# Shaping a minibinder to a methyltransferase surface

How does a helical protein grip a surface where greasy side chains lie among charged ones? It must bury the hydrophobic groups without leaving charges stranded away from water or a partner. That is the problem posed by this site on a class I SAM-dependent methyltransferase from Actinomycetes.

Target sequence: MVNLARQRLGAGVVVRQHDLDAPLDWLPDAGMDLAVLALVIHYVRDRVAALRELHRVLRPHGRLVLSTSHPTADWLTDGGSYFDARYVEEKWSCGLVHRFWRQPLQQWINEFTAADFVIERLVEHQPTAEMARHHSAEYGKLLREPGFIAVRLTKAPPSSR

Starting binder, 84 residues: MTPSEAADEAMEFVQEKFKNLILRAGIEEDAEKAYNQYKDAMEGLLELLNEDDPDAEERLEKFKEKAKEMAEVAREKLEELRSS

Predicted starting complex, target first:
């Protein structure tokens, strides 16, 4: 689920995952302050087109916060070259299979900038000591191998030079 | 929807996604993987969402409560898998 928010006097809009595979024609230019894409972007077919639409609907200085599986985690699960860019099918023990796009970090960065976003922050986060309360040697491996990245992108401010 | 409401909705989405993964796990390794992935994903998002947000402290407290709930879900699932 993708959430768009409009700070003060505006109404936020909920955009579903599949809506990102087409233009967001129902949303006006520069109407939103924040978009949040939590664990969604790797399912989008044309990510640069979707990112350009999100850029369009954000106000200047508006922010897009997204998260996706870490490129190294995808690589270690799928195999092959870290630099491969392709769809992956991940099977869980219960028989669940889900399909997502994997690509190296450089391609994520290139796609963000191709949509005219400025990368403000990127976080690769280990669980905190409090969140790792039941930490053991087996879980220590997961702390050393990051599972996700989170990125905060901004619509470039108007030139003030 | 306000930026705070959008952040809260994202937290609920991530919470529900990983709860479903834990509950559907067929072996202990998958349940533990899902729980640790939940912590990693949520903390990264919260760090970015809470910066310069007046509701950041309240959101962090909500996250701590939800993390306790998820730990209980994981613990119960692990007990189920061990007894089957």
């Amino acid at each position: 689920m993708v959430n768009l928010a409009r700070q003060r006097l505006g109404a936020g809009v909920v955009v579903r995952q599949h809506d990102l595979d087409a233009p967001l024609d129902w949303l006006p230019d520069a109407g939103m302050d924040l978009a949040v894409l939590a664990l969604v972007i790797h399912y989008v077919r044309d990510r640069v087109a979707a990112l350009r639409e999100l850029h369009r609907v954000l106000r200047p200085h508006g922010r897009l916060v997204l998260s996706t599986s870490h490129p190294t985690a995808d690589w270690l699960t799928d195999g092959g070259s870290y630099f491969d860019a392709r769809y992956v099918e991940e099977k869980w023990s219960c028989g669940l299979v889900h399909r997502f796009w994997r690509q190296p970090l450089q391609q994520w960065i290139n796609e963000f900038t191709a949509a005219d976003f400025v990368i403000e922050r990127l976080v690769e986060h280990q669980p905190t000591a409090e969140m790792a309360r039941h930490h053991s040697a087996e879980y220590g491996k997961l702390l050393r191998e990051p599972g996700f990245i989170a990125v905060r992108l901004t619509k470039a401010p108007p030139s003030s030079r | 929807m306000t930026p705070s409401e959008a952040a809260d909705e994202a937290m609920e989405f991530v919470q529900e996604k990983f709860k479903n993964l834990i509950l559907r796990a067929g072996i202990e390794e998958d349940a533990e993987k899902a729980y640790n992935q939940y912590k990693d994903a949520m903390e990264g998002l919260l760090e970015l969402l809470n910066e310069d947000d007046p509701d950041a402290e309240e959101r962090l407290e909500k996250f701590k409560e939800k993390a306790k709930e998820m730990a209980e879900v994981a613990r119960e699932k692990l007990e189920e898998l061990r007894s089957s």

Every structure and effect described here is predicted by computer, not measured. All mutations are in the binder, and each variant is built from and compared with the incumbent, the best design so far.

## 1. Positions 38 and 48

Tyrosine 38 to isoleucine with leucine 48 to tyrosine: gain, loss or wash?

Result: A large predicted loss, with no reliable docking. Tyr38 makes no lasting target contact, whereas Leu48, on the second helix, nestles against the target's Val65, Arg121, Val123, Ala150, Val151 and Arg152. Tyrosine may be too bulky there, though either mutation could be responsible.

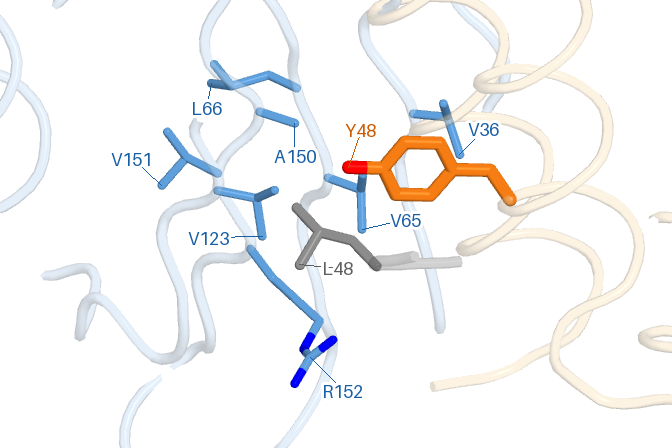
Leucine 48 to tyrosine, overlaid on the earlier pose near target Val65, Val123 and Ala150, with the old side chain gray, the new orange and target residues blue. Here and below, any dashes link polar atoms that lie close in one sampled model; the discussion ignores those that don't recur across predictions.

## 2. Positions 21 and 32

Would changing leucine 21 to methionine and glutamate 32 to tyrosine loosen the binder's grip?

Result: Yes, the modelled grip loosens greatly, and the pose becomes uncertain. Leu21 originally rests on target Trp92, while Glu32 sits near the like-charged target Glu138. Removing that repulsion sounds helpful, but this pair shows no benefit.

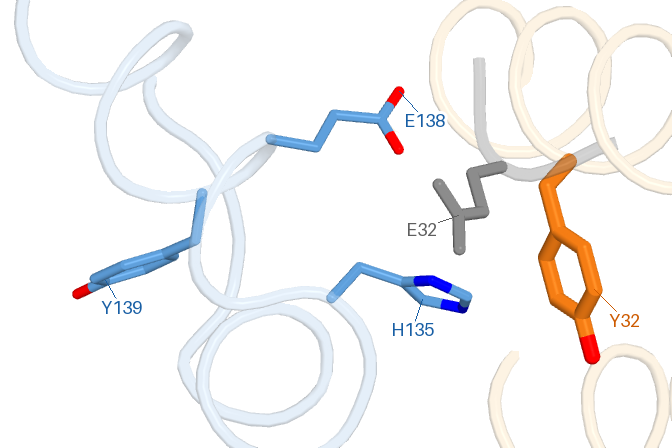
Glutamate 32 to tyrosine beside target His135, Glu138 and Tyr139.

## 3. Positions 9 and 32

Do glutamate 9 to arginine and glutamate 32 to serine make a stronger binder or a weaker one?

Result: A much weaker one is predicted, again without a dependable pose. Glu9 only grazes target Met1 and Asn3, and serine removes the charge near target Glu138. The contacts do not explain the drop.

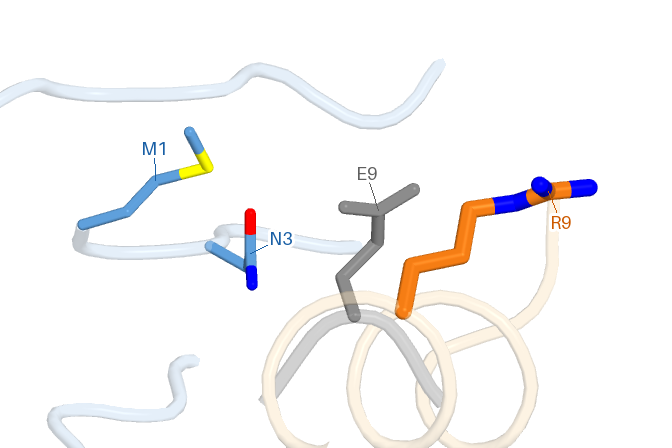
Glutamate 9 to arginine, overlaid on the earlier pose near target Met1 and Asn3.

## 4. Position 27

Would you expect isoleucine 27 to serine to weaken binding?

Result: No, better binding is expected, and this variant becomes the incumbent. Ile27, in a loop, leans on target Ser93 and hydrogen-bonds to it through the backbone; Ser27 does neither. Binder Asn36 gains a hydrogen bond to target Ser136, while binder Asp40 loses bonds to the target backbone and meets target Leu142. The benefit may come from this resettling.

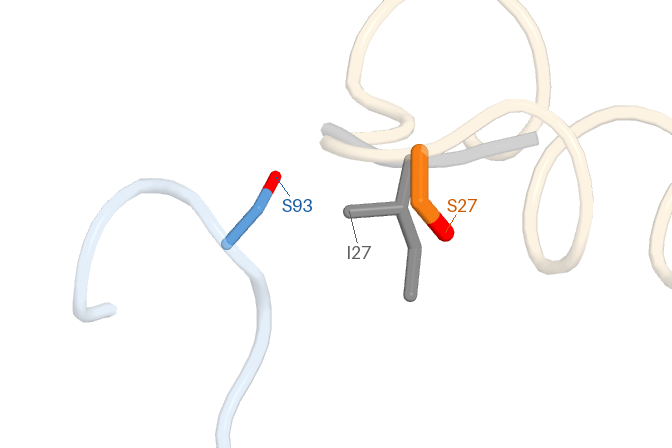
Isoleucine 27 to serine near target Ser93.

## 5. Positions 41 and 48

What happens with alanine 41 to leucine and leucine 48 to glutamate?

Result: Predicted binding deteriorates sharply, leaving no trustworthy pose. Ala41 originally touches target Phe148. Burying a carboxylate in Leu48's largely hydrophobic pocket is plausibly costly, even with arginines nearby, but Leu41 could also contribute.

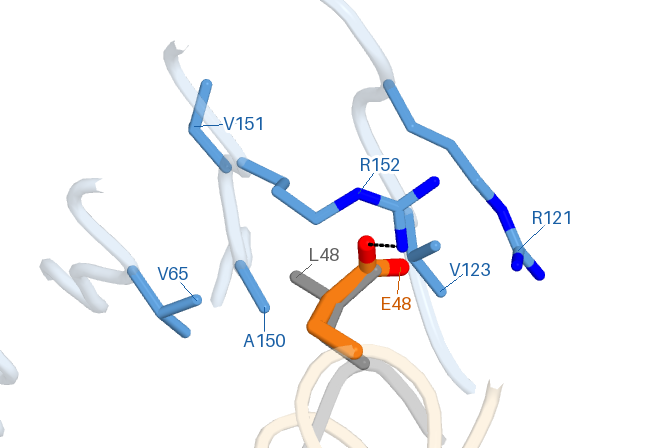
Leucine 48 to glutamate among target Val65, Arg121, Val123 and Arg152.

## 6. Positions 3 and 36

True or false: proline 3 to leucine with asparagine 36 to arginine boosts affinity.

Result: False; predicted affinity falls. Leu3 reaches target Gly10, Ala11 and Leu34, where proline merely brushes Leu34. Arg36 keeps asparagine's contacts with target Ser136, Glu138 and Tyr139 and adds His135, but forms no salt bridge. More contact need not mean a better fit.

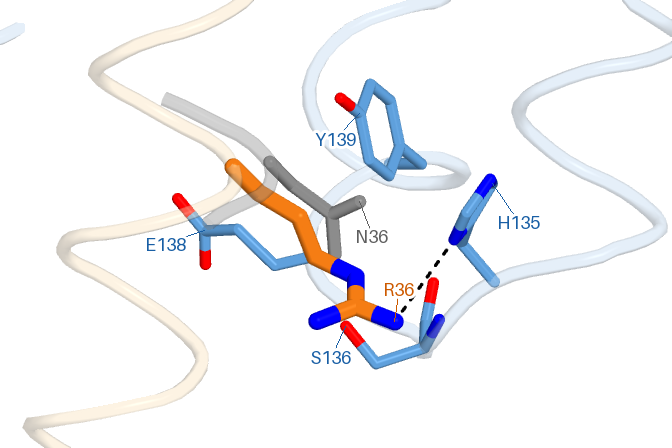
Asparagine 36 to arginine beside target His135, Ser136, Glu138 and Tyr139.

## 7. Positions 36 and 41

Asparagine 36 to leucine with alanine 41 to valine: gain, loss or wash?

Result: A predicted gain, and both mutations are carried forward. Leu36 gives up the hydrogen bond to target Ser136, which binder Glu32 takes over, and adds target Met131 and Leu142 to its contacts with Glu138 and Tyr139. Val41 touches target Leu39 as well as Phe148. Both plausibly fill hydrophobic space, though their contributions cannot be separated.

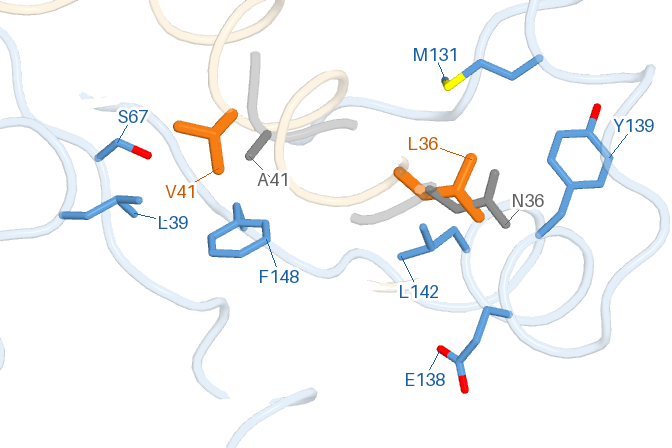
Asparagine 36 to leucine and alanine 41 to valine, with target Leu39, Met131, Tyr139, Leu142 and Phe148.

## 8. Position 51

Would glutamate 51 to arginine cost the binder some grip?

Result: Yes, the modelled grip loosens. Glu51, in the loop after the second helix, forms salt bridges with target Arg121 and Arg152. Arg51 pairs with target Glu120, but now faces two like charges, probably a poor exchange.

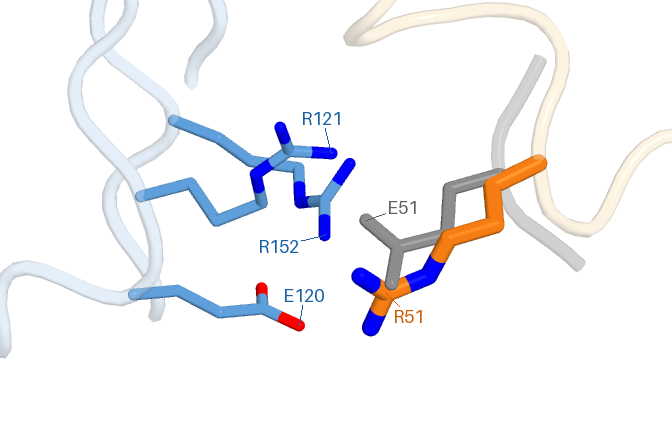
Glutamate 51 to arginine near target Glu120, Arg121 and Arg152.

## 9. Position 51

Is the glutamate 51 to valine variant stronger or weaker than the incumbent?

Result: Weaker, by prediction. Valine only skims target Arg63 and Arg152, and both salt bridges vanish. Since a neutral residue also loses, the negative charge itself appears valuable.

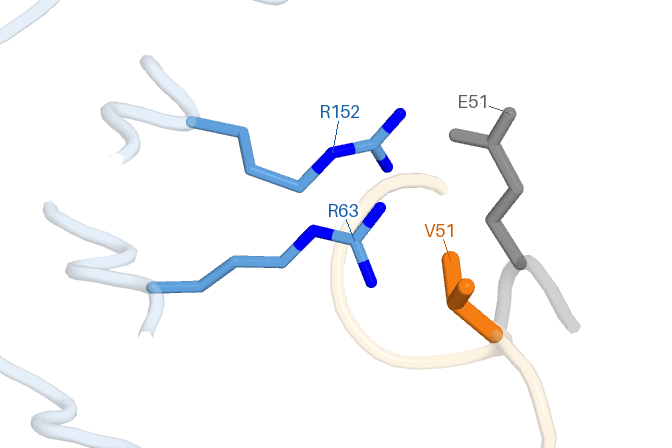
Glutamate 51 to valine near target Arg63 and Arg152, with the old binder overlaid on the new pose.

## 10. Position 49

Would you expect poorer binding from leucine 49 to phenylalanine?

Result: Yes, weaker binding is predicted. The ring keeps target Val65 but trades Leu34 for Val36, and binder Glu51 loses its bridge to target Arg121. The extra bulk may nudge the helix out of place.

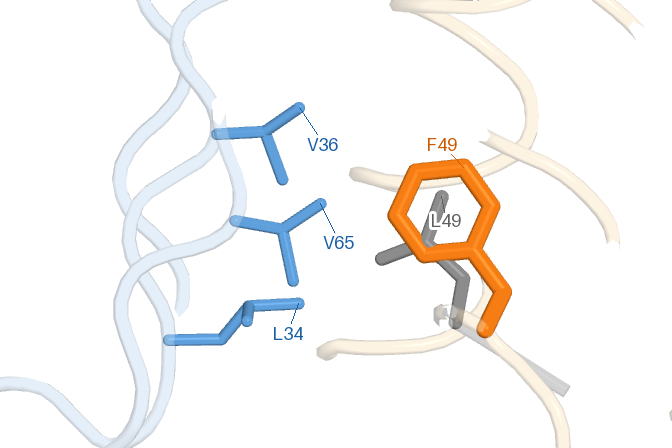
Leucine 49 to phenylalanine against target Leu34, Val36 and Val65.

## 11. Positions 5 and 24

What follows from glutamate 5 to arginine and arginine 24 to glutamine?

Result: Predicted binding stays about level, so the incumbent remains. Position 5 has no steady contact either way, and Gln24 lets go of target Cys94. Hydrogen bonds to target Ser93 also disappear, while binder Asp40 gains one to target His125.

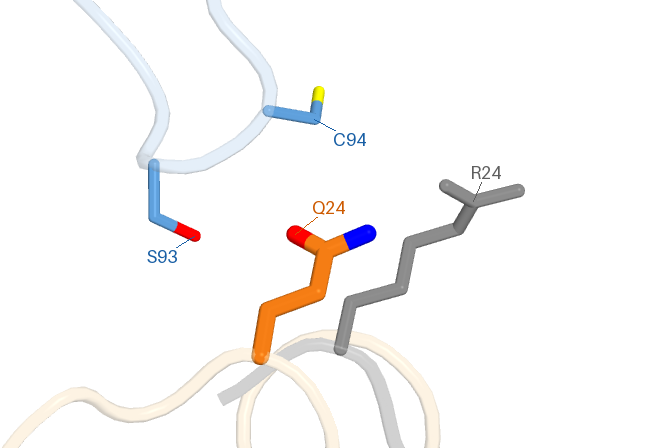
Arginine 24 to glutamine near target Ser93 and Cys94.

## 12. Positions 9 and 30

True or false: glutamate 9 to alanine with aspartate 30 to glutamine raises affinity.

Result: False; computed affinity barely moves, and neither is kept. Ala9 loses contact with target Val14, and Gln30 drops the hydrogen bond to target Ser93. That target loop again seems to contribute little.

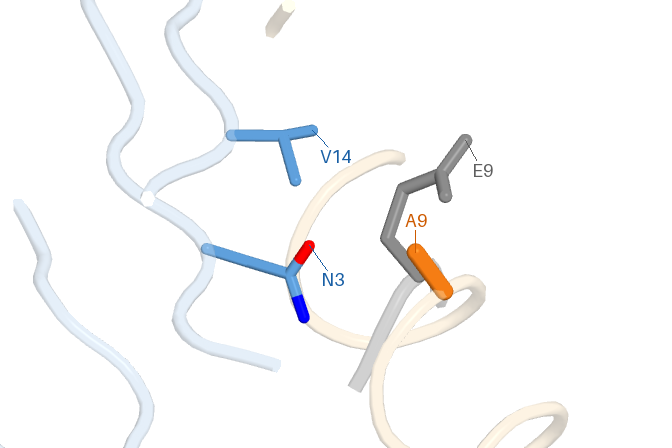
Glutamate 9 to alanine near target Asn3 and Val14.

## 13. Positions 32 and 48

Glutamate 32 to alanine with leucine 48 to phenylalanine: gain, loss or wash?

Result: A large predicted loss. Ala32 cannot keep the hydrogen bond to target Ser136. Phe48 retains leucine's neighbors and adds target Leu122, but loses the backbone hydrogen bond to target Arg152. Either change could matter.

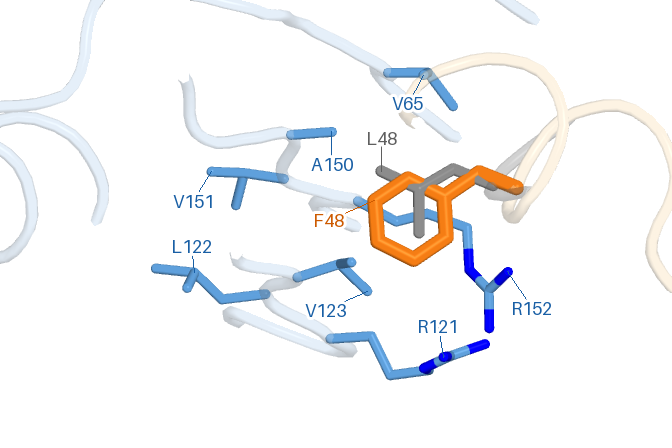
Leucine 48 to phenylalanine among target Val65, Leu122, Val123 and Arg152.

## 14. Position 48

Would leucine 48 to phenylalanine alone loosen the grip?

Result: Yes, the modelled grip is far looser, so this mutation is enough to do the damage. The backbone bond to target Arg152 again disappears, as does binder Leu36's contact with target Tyr139. The pocket seems sized for leucine, with a ring displacing the helix.

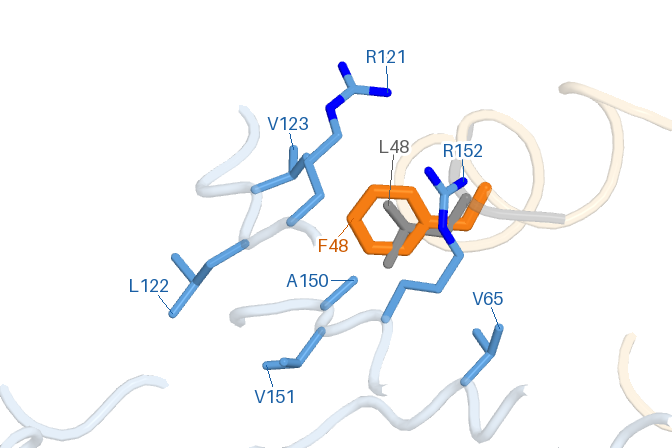
Leucine 48 to phenylalanine with target Arg121, Ala150, Val151 and Arg152.

## 15. Positions 13 and 18

Do phenylalanine 13 to tryptophan and phenylalanine 18 to tryptophan give a stronger binder or a weaker one?

Result: The prediction is a weaker one. These first-helix positions still touch target Ala38 and Leu39, respectively, but binder Lys17 slips off Leu39. The larger rings find no new partners and may crowd the interface.

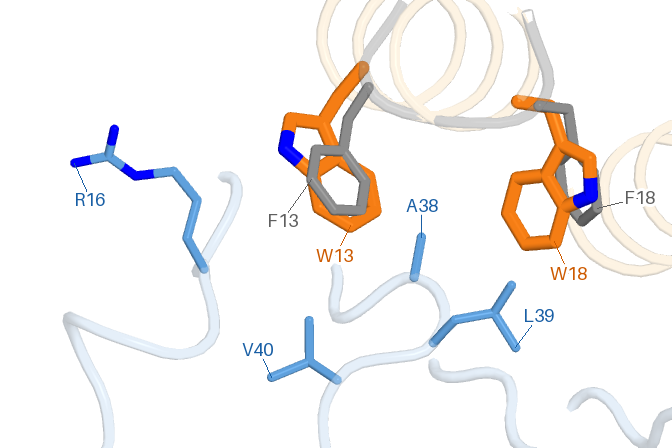
Phenylalanines 13 and 18 to tryptophan near target Arg16, Ala38, Leu39 and Val40.

## 16. Positions 11 and 70

Would you expect methionine 11 to leucine with methionine 70 to leucine to reduce binding?

Result: No, better binding is expected, making this the new incumbent. Neither position, in the first and third helices, steadily touches the target before or after. Binder Ala10 gains contact with target Val14, and binder Glu47 with target His125, while other contacts fade. Improved packing within the binder is possible, but the contacts cannot establish it.

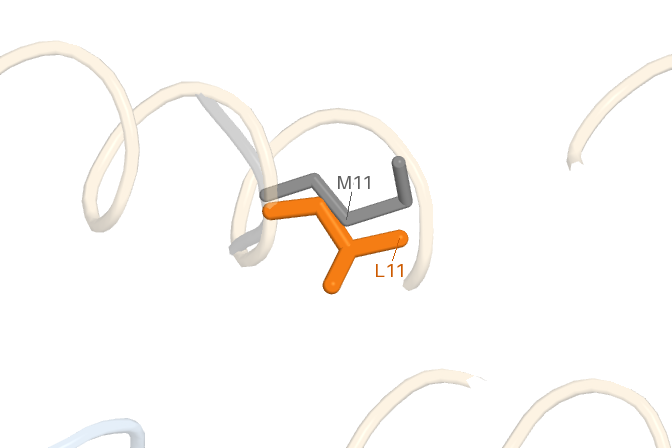
Methionine 11 to leucine, with no target residue near enough to draw.

## 17. Position 17

What happens to binding with lysine 17 to histidine?

Result: It is predicted to stay about level, and the incumbent stands. Lys17 lies against target Leu39, which histidine scarcely reaches, so this contact appears minor.

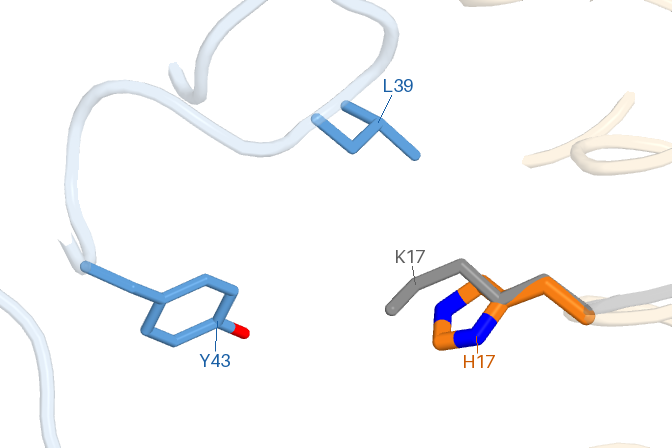
Lysine 17 to histidine near target Leu39 and Tyr43.

## What this target wants

The best design is variant 16, carrying Leu11, Ser27, Leu36, Val41 and Leu70. It is predicted to bind far better than the start, with a confidently modelled interface.

Final sequence: MTPSEAADEALEFVQEKFKNLILRAGSEEDAEKAYLQYKDVMEGLLELLNEDDPDAEERLEKFKEKAKELAEVAREKLEELRSS

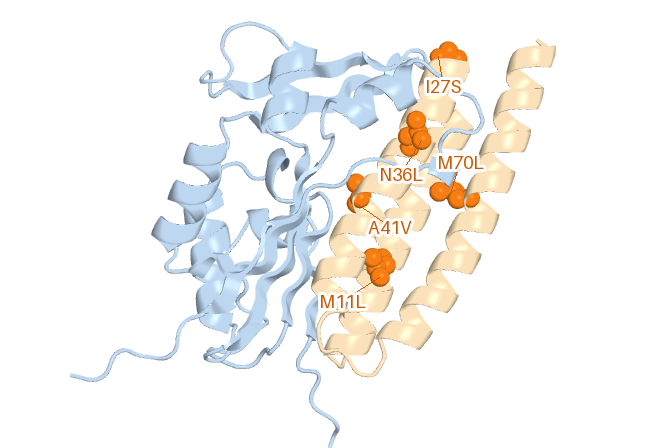
The final complex, with the target pale blue, the binder pale orange and side chains changed from the start as orange spheres.

The predictions favor an interface carried by the binder's second helix, with moderately sized aliphatic side chains. Leu48 fills the pocket around target Val65, Val123 and Ala150, with Leu49 alongside. Leu36 and Val41, favored as a pair, cover target Met131, Leu142, Leu39 and Phe148.

They also favor a negative charge at binder position 51, facing target Arg121 and Arg152. Keeping binder Glu32 is prudent, though it is never tested alone, while contacts with target Ser93 look dispensable.

The changes to avoid, by these predictions, are aromatic rings at binder positions 48 and 49, paired tryptophans at 13 and 18, and loss of the acid at 51.